# Swapping residues in a minibinder for 2-iminobutanoate/2-iminopropanoate deaminase

The target is a bacterial 2-iminobutanoate/2-iminopropanoate deaminase.

Target sequence: MREIRRTEISDEWAHSGIVEAGDYVFISYCMGNEGQSIENQIHGAFDVLSERLETVGLTLASVVKMDCLFKDIADLSYLGEIIKKRFGGNYPSRKAFETKFVREGIRFQVDAIAFRG

Starting binder sequence: MTEEELIDLLSKIIAEAGKEMNNNLDKDPKILKKIFKKYYKKIKKLKKKDPKNAEIYDYALKRMKRLHKRSLIAQKEYKEEKKKKQ

Folding the sequences together gives this model.
């Protein structure tokens, strides 16, 4: 129960997509729909986050913390409505900031910490 | 039931399937496939009773296939890690 378990391991990038550590689950950056609209990329990232959480029996409702990374911080204006739709009233603690990504078509990424209670 | 409530319900069913697979990583991969088929059929039965929401159910069925794929990867990684500790 207190063991650390790592899944979705990338030897190429030296990270684990999912790390379970006791009651907490750490989810590495999620992205999706690269090259599409910012709205589609935010939804795509949350799809990957949700899919990873499902492998350990959790949903987005279990997310307690997330970092939201944007290519252009002006795109933050799209995030609030999408969070309301995807998380309902269970808003995680979060930070949003601007950064450069490894490829030009990436506009949004999210990583997260979930709590299984 | 609203569309949002249905999406929420289906998400919980998929998470239940994931939890059950995660509790059986030490077993034969055929057990994970059995769990997948059980929950996949459950969602298909719900779709038959509520055909007006077919697209929402079809998306959930697609997510079930992705869950099975991810869980098989997690299973391989689990077994490899156990070998290193022995």
């Amino acid at each position: 129960m207190r063991e650390i378990r790592r899944t979705e391991i990338s030897d190429e990038w030296a990270h684990s997509g999912i790390v379970e550590a006791g009651d907490y689950v750490f989810i590495s950056y999620c992205m999706g729909n690269e090259g599409q609209s910012i709205e589609n990329q935010i939804h795509g990232a949350f799809d990957v986050l949700s899919e990873r959480l499902e492998t350990v029996g959790l949903t987005l409702a279990s997310v307690v913390k997330m970092d939201c990374l944007f290519k252009d911080i002006a795109d933050l204006s799209y995030l609030g409505e999408i969070i309301k739709k995807r998380f309902g009233g269970n808003y995680p603690s979060r930070k949003a900031f601007e950064t450069k990504f490894v490829r030009e078509g990436i506009r949004f990424q999210v990583d997260a910490i979930a709590f299984r209670g | 039931m609203t569309e949002e409530e249905l999406i929420d319900l289906l998400s919980k069913i998929i998470a239940e399937a994931g939890k059950e697979m995660n509790n059986n990583l030490d077993k034969d991969p055929k057990i994970l496939k059995k769990i997948f088929k059980k929950y996949y059929k459950k969602i298909k039965k719900l779709k038959k009773k509520d055909p007006k929401n077919a697209e929402i159910y079809d998306y959930a069925l697609k997510r079930m296939k992705r869950l099975h794929k991810r869980s098989l990867i997690a299973q391989k990684e689990y077994k490899e890690e156990k070998k290193k500790k022995q």

All structures and outcomes here are computed with a structural model, so they are plausible predictions that no measurement has confirmed.

## D8R

Carrying D8R, the binder is predicted to attach more firmly. Its D8, in helix 1, has no lasting partner, whereas arginine hydrogen-bonds to the backbone of target K85 and rests against G88, probably thanks to its longer reach. Nearby, binder E4 gains contact with target K85, and binder S11 and A15 engage target E54. The swap is kept.

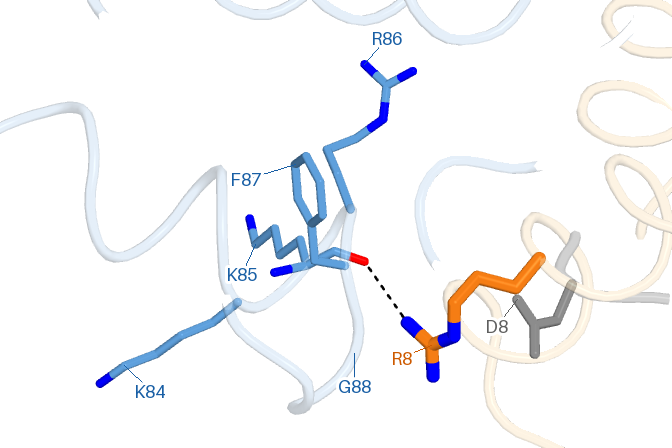
D8R near target K85 and G88, with the old side chain gray, the new one orange and target residues blue. These views use one predicted model apiece and draw its polar contacts as dashes; some don't hold up in repeat predictions, and the text doesn't count them.

## E4R/R66K/L67F

For the E4R/R66K/L67F variant, predicted affinity declines sharply. Beforehand, binder E4 touches target K85, binder R66 forms a salt bridge with target E51, and binder L67 lies against target E54 and T55. The model cannot place the variant reliably, so there are no new contacts to explain the drop.

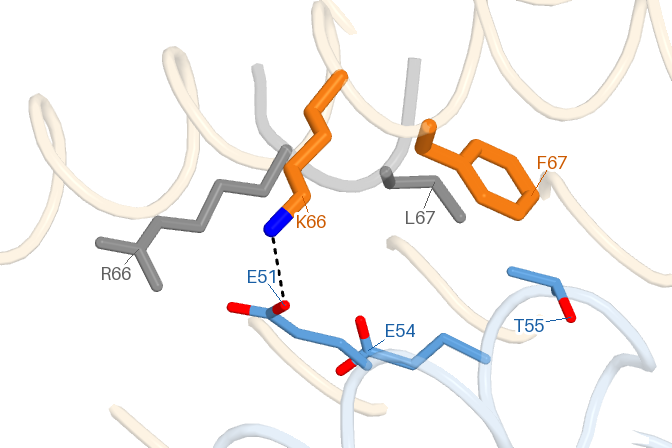
L67F and R66K beside target E51, E54 and T55.

## N22H/E77Q/E81Q

Checked in silico, N22H/E77Q/E81Q looks like an upgrade. In helix 1, histidine retains N22's hydrogen bonding to target R5, adds a hydrogen bond to target E20 and nestles against V56. In helix 3, Q77 bonds to the backbone of target E8 and I9 as glutamate did, while Q81 just grazes target R6 and I9.

The histidine's added contacts suggest it contributes, but the swaps arrive together and share the credit. All three join D8R in the best design so far.

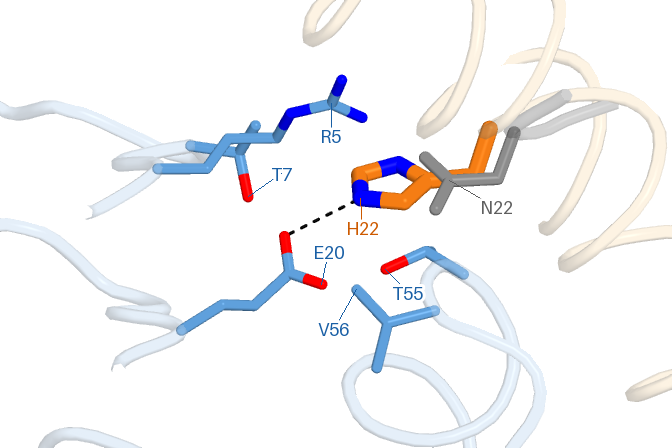
N22H among target R5, E20 and V56.

## E4D/H22P/R70Y

Our model estimates that E4D/H22P/R70Y greatly diminishes binding. Binder D4 still touches target K85, but P22 loses the hydrogen bonds to target R5 and E20, and proline tends to disrupt helices. In helix 3, tyrosine gives up R70's salt bridges to target E8 and E51, keeping only the contact with T55. Either loss could matter.

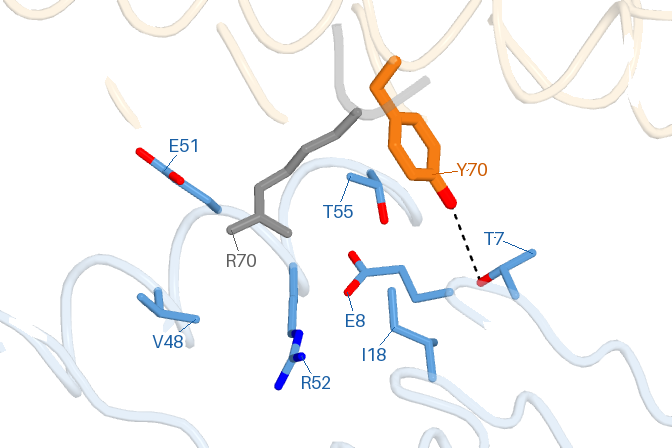
R70Y near target E8, E51, R52 and T55.

## A15L/R70E/Y78F

By the model's reckoning, A15L/R70E/Y78F is a far weaker binder than the best design so far. No dependable bound structure emerges, so explanations are tentative. Glutamate at binder position 70 may repel target E8 and E51, and leucine may crowd the spot where binder A15 meets target E54, G57 and L58. Binder Y78 only skims target R5 to begin with.

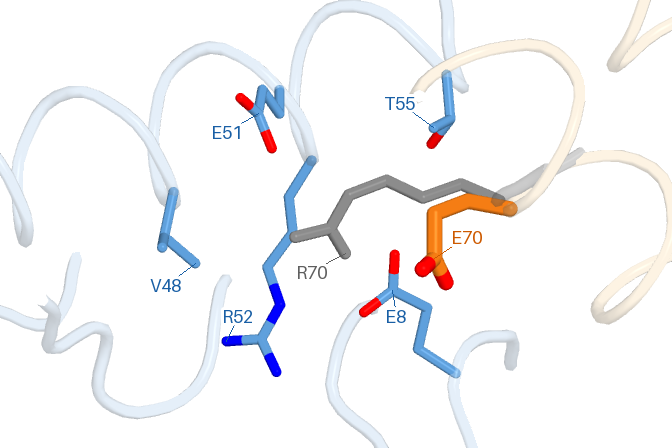
R70E laid onto the earlier design's pose, near target E8, E51 and R52.

## K12N/R70K/A74Y

My guess, going by the prediction, is that K12N/R70K/A74Y weakens binding. Binder position 12 hardly reaches target T59 either way. K70 keeps the salt bridge to target E51 but loses the one to E8. Y74 retains alanine's contact with target T7, spreads onto I18 and T55, and hydrogen-bonds to E8. Even with those additions and the charge at 70 preserved, the combination falls short.

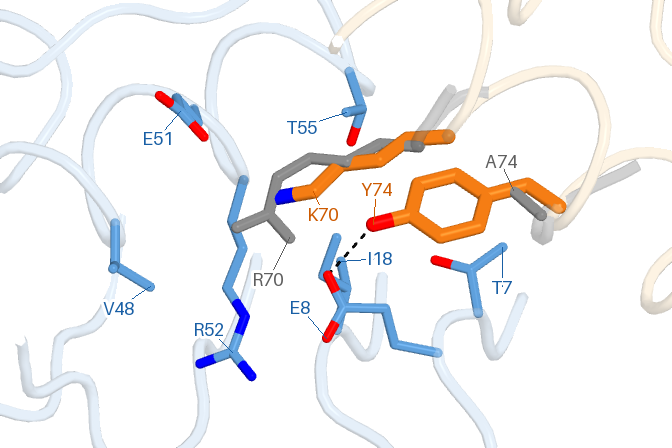
R70K and A74Y with target T7, E8, I18, E51 and T55.

## K84R

With K84R, the binder is expected to attach about as firmly as before. This position lies near the end of helix 3, where neither side chain holds on to the target, which probably explains the indifference. The swap is not kept.

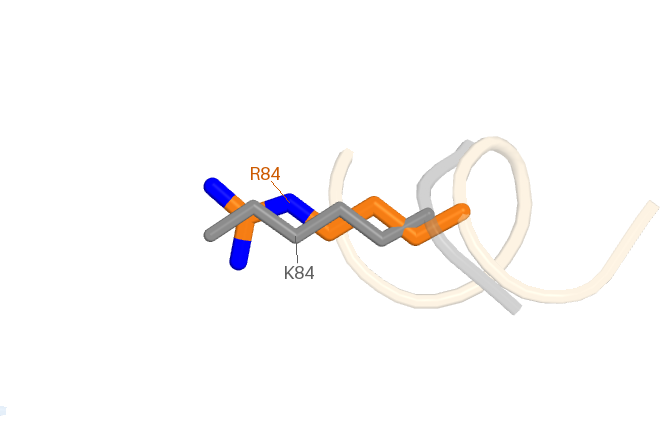
K84R, with no target residue close enough to draw.

## R70L

For the R70L variant, computed affinity declines. Leucine still leans on target T55 but cannot form arginine's salt bridges with target E8 and E51. Because this swap comes alone, it suggests that hydrophobic contact is no substitute for charge pairing here, even though it removes a positive charge from beside target R52.

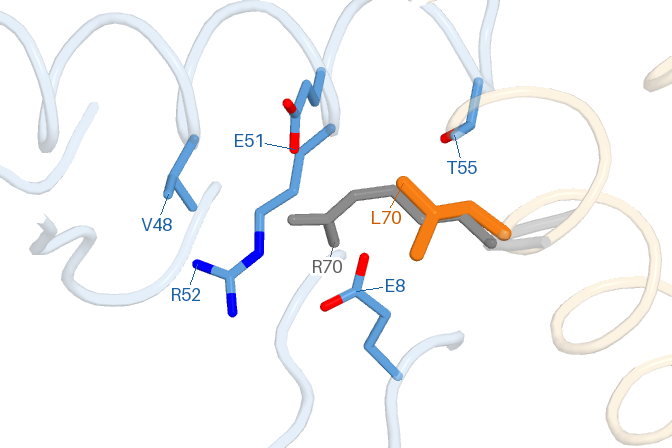
R70L facing target E8, E51, R52 and T55.

## G18T

In silico, G18T looks like a major downgrade. The binder's glycine, in helix 1, only brushes target E54, T55 and G57. Threonine presses against them and hydrogen-bonds to the E54 backbone, but one turn along the helix, binder H22 loses hydrogen bonds to target R5 and E20. The extra bulk may wedge the helix away from those partners.

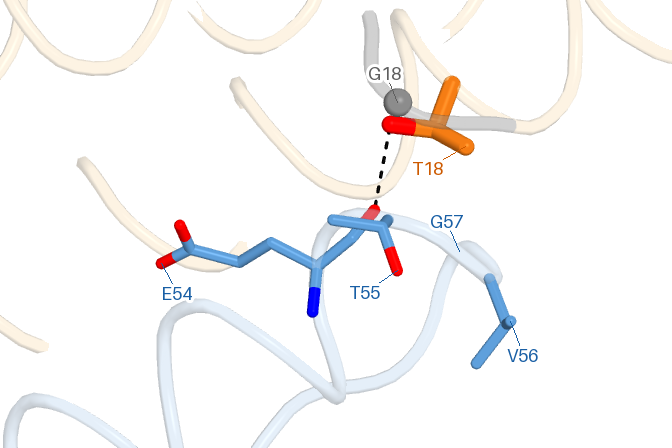
G18T against target E54, T55, V56 and G57.

## K12S/I14E/R70M

The model estimates that K12S/I14E/R70M severely reduces binding, and it finds no convincing way to seat the variant. Binder K12 has little contact to lose. However, I14E puts an acid where the binder meets target E54, and methionine cannot replace R70's salt bridges. Both are plausible causes, though neither is isolated.

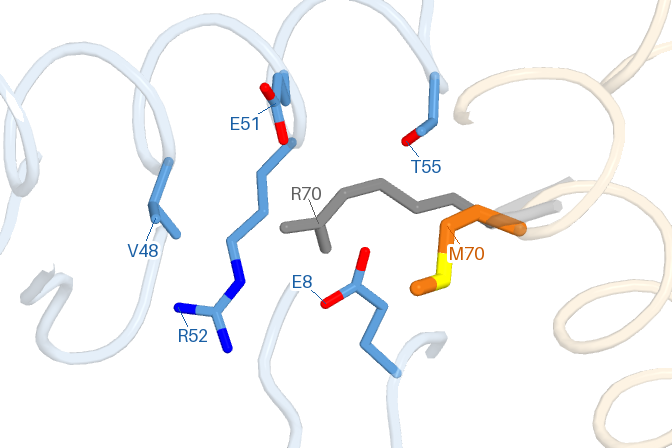
R70M overlaid on the earlier design's pose, with target E8, E51 and T55.

## R8D/S11T/Q81W

As modelled, R8D/S11T/Q81W binds much more weakly than the best design so far. Returning binder position 8 to aspartate removes its bond to the backbone of target K85. T11 trades serine's hydrogen bond with target E54 for contact with T59, and W81 finds no steady partner. Binder E4, A15 and Y59 also lose contacts, suggesting a wider loosening.

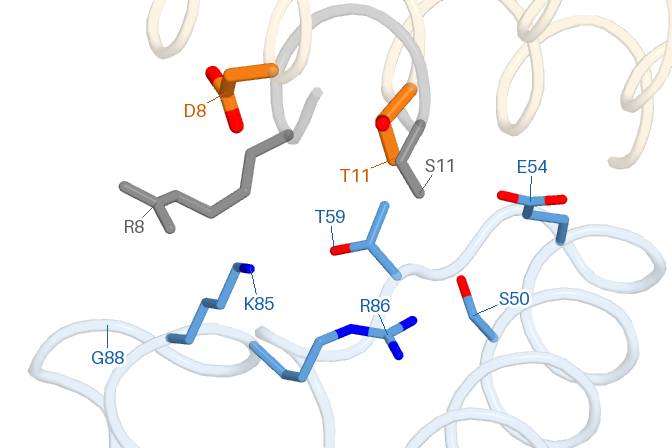
S11T and R8D near target E54, T59 and K85.

## R63M

My reading of the prediction is that R63M leaves binding about unchanged. In helix 3, binder R63 hydrogen-bonds to target S50 and forms a salt bridge with E54, while methionine simply lies against target E51. Those polar links may be worth little, or the new packing may offset their loss. R63 stays.

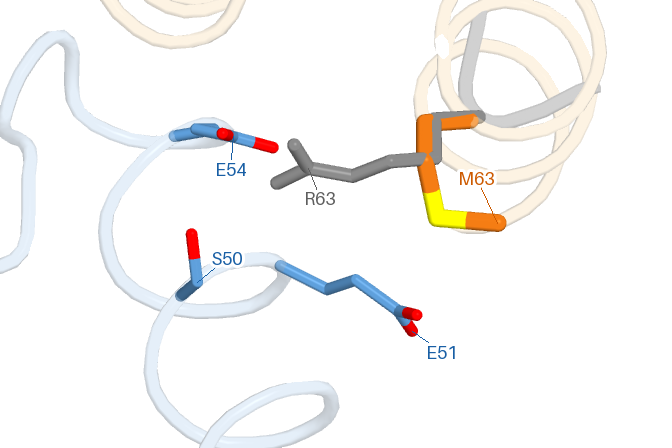
R63M beside target S50, E51 and E54.

## I14K

Carrying I14K, the binder is predicted to hold on with roughly equal firmness. Lysine preserves isoleucine's packing against target E54 and adds a salt bridge to it. Meanwhile, binder R63 moves its salt bridge from target E54 to E51 and lets go of S50, so the pairings seem reshuffled with no net gain. I14 stays.

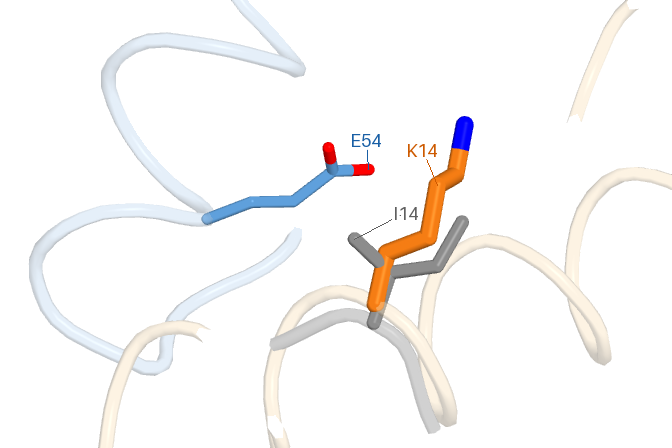
I14K next to target E54.

## R70D

For the R70D variant, modelled affinity falls steeply. Aspartate loses the salt bridges to target E8 and E51 and scarcely reaches T55, while binder E4, A15 and H22 also shed contacts. The drop exceeds leucine's, plausibly because a short, negative side chain both sacrifices packing and repels the glutamates.

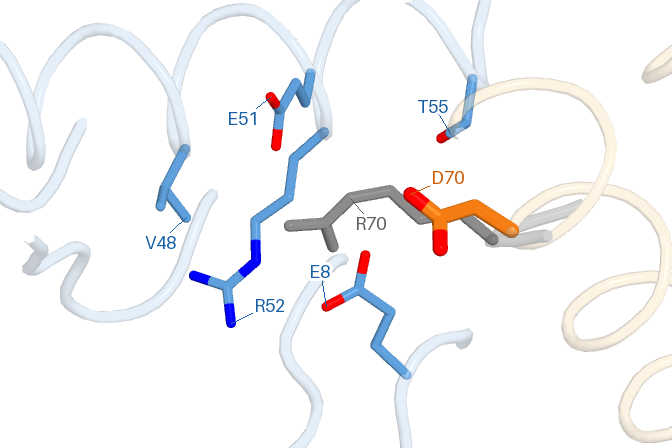
R70D near target E8, E51 and T55.

## S11T

Run through the model, S11T alone looks like a large downgrade. Binder position 11 again exchanges its hydrogen bond to target E54 for contact with T59. Binder E4 and R8 release target K85, and binder Y59 releases target D47. Threonine still has a hydroxyl, so its extra methyl group probably fits poorly here.

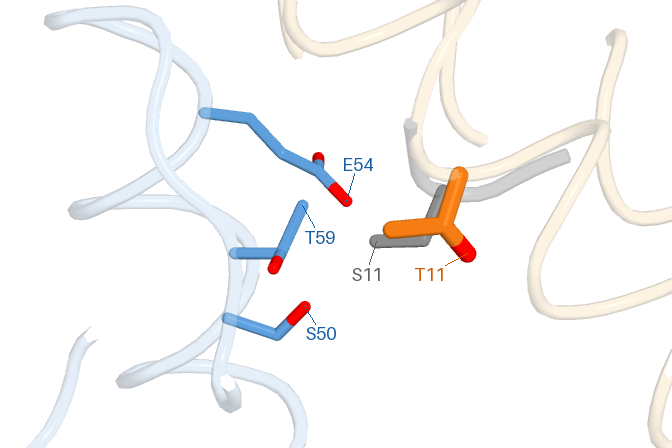
S11T among target S50, E54 and T59.

## I14Y/K19R/R63H

Our model estimates that I14Y/K19R/R63H cuts binding substantially. Binder Y14 and R19 make only glancing contact where their predecessors sat against target E54 and G57, respectively. H63 touches target E51 and hydrogen-bonds to E54, without the former salt bridge. Binder R8 and S11 lose their hydrogen bonds too, hinting that helix 1 shifts, though no single swap can be blamed.

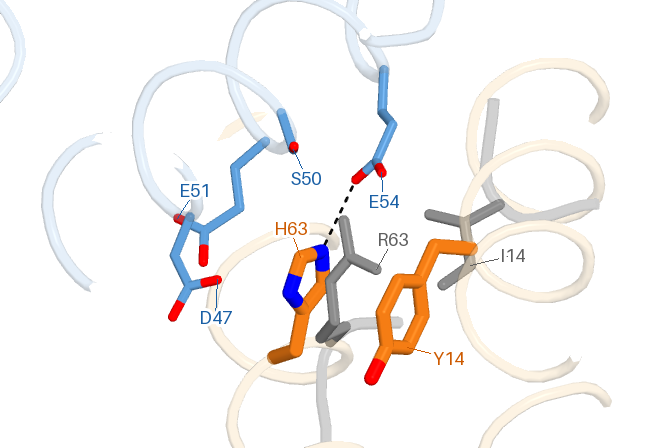
R63H and I14Y with target D47, S50, E51 and E54.

## I14F/H22N/A74K

By the model's reckoning, I14F/H22N/A74K is a much weaker binder than the best design so far. Binder F14 still meets target E54, but N22 loses histidine's links to target R5, E20 and V56. Binder K74 forms a salt bridge with target E20 while approaching the positive R5. The lost links and that repulsion may outweigh the new pairing.

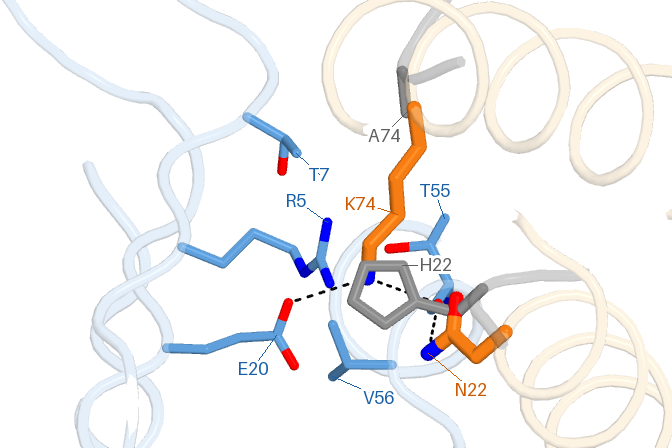
H22N and A74K near target R5, T7, E20 and T55.

## D8R/N22H/E77Q/E81Q and what the target wants

The best design overall carries D8R/N22H/E77Q/E81Q. It is predicted to bind far better than the start, with a confidently modelled interface.

Final binder sequence: MTEEELIRLLSKIIAEAGKEMHNNLDKDPKILKKIFKKYYKKIKKLKKKDPKNAEIYDYALKRMKRLHKRSLIAQKQYKEQKKKKQ

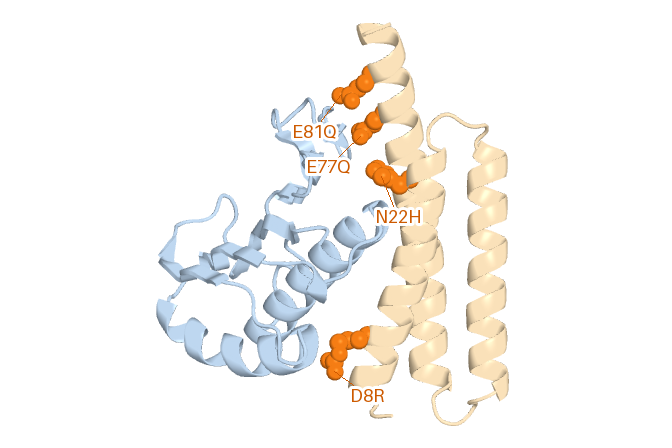
The final complex, with the target pale blue, the binder pale orange and the side chains changed by D8R/N22H/E77Q/E81Q as orange spheres.

The predictions favor a binder that lays helices 1 and 3 against the target's acidic helix around E51 and E54. On binder helix 3, the clearest preference is arginine at 70, which bridges target E8 and E51. Leucine there is costly, and aspartate more so. Binder Y59, R66, L67, A74 and Q77 supply surrounding contacts, though none is tested alone, and position 63 tolerates methionine.

On binder helix 1, the predictions favor arginine at 8 to reach the target backbone, serine at 11 to bond with target E54, and glycine at 18, apparently to leave room. Position 14 accepts isoleucine or lysine. Histidine at 22 appears well suited to target R5 and E20, although that evidence comes from combined swaps.

The changes to avoid, by these predictions, are replacing binder R70 and putting threonine at 11 or 18, where a new local contact comes with the loss of others along the helix.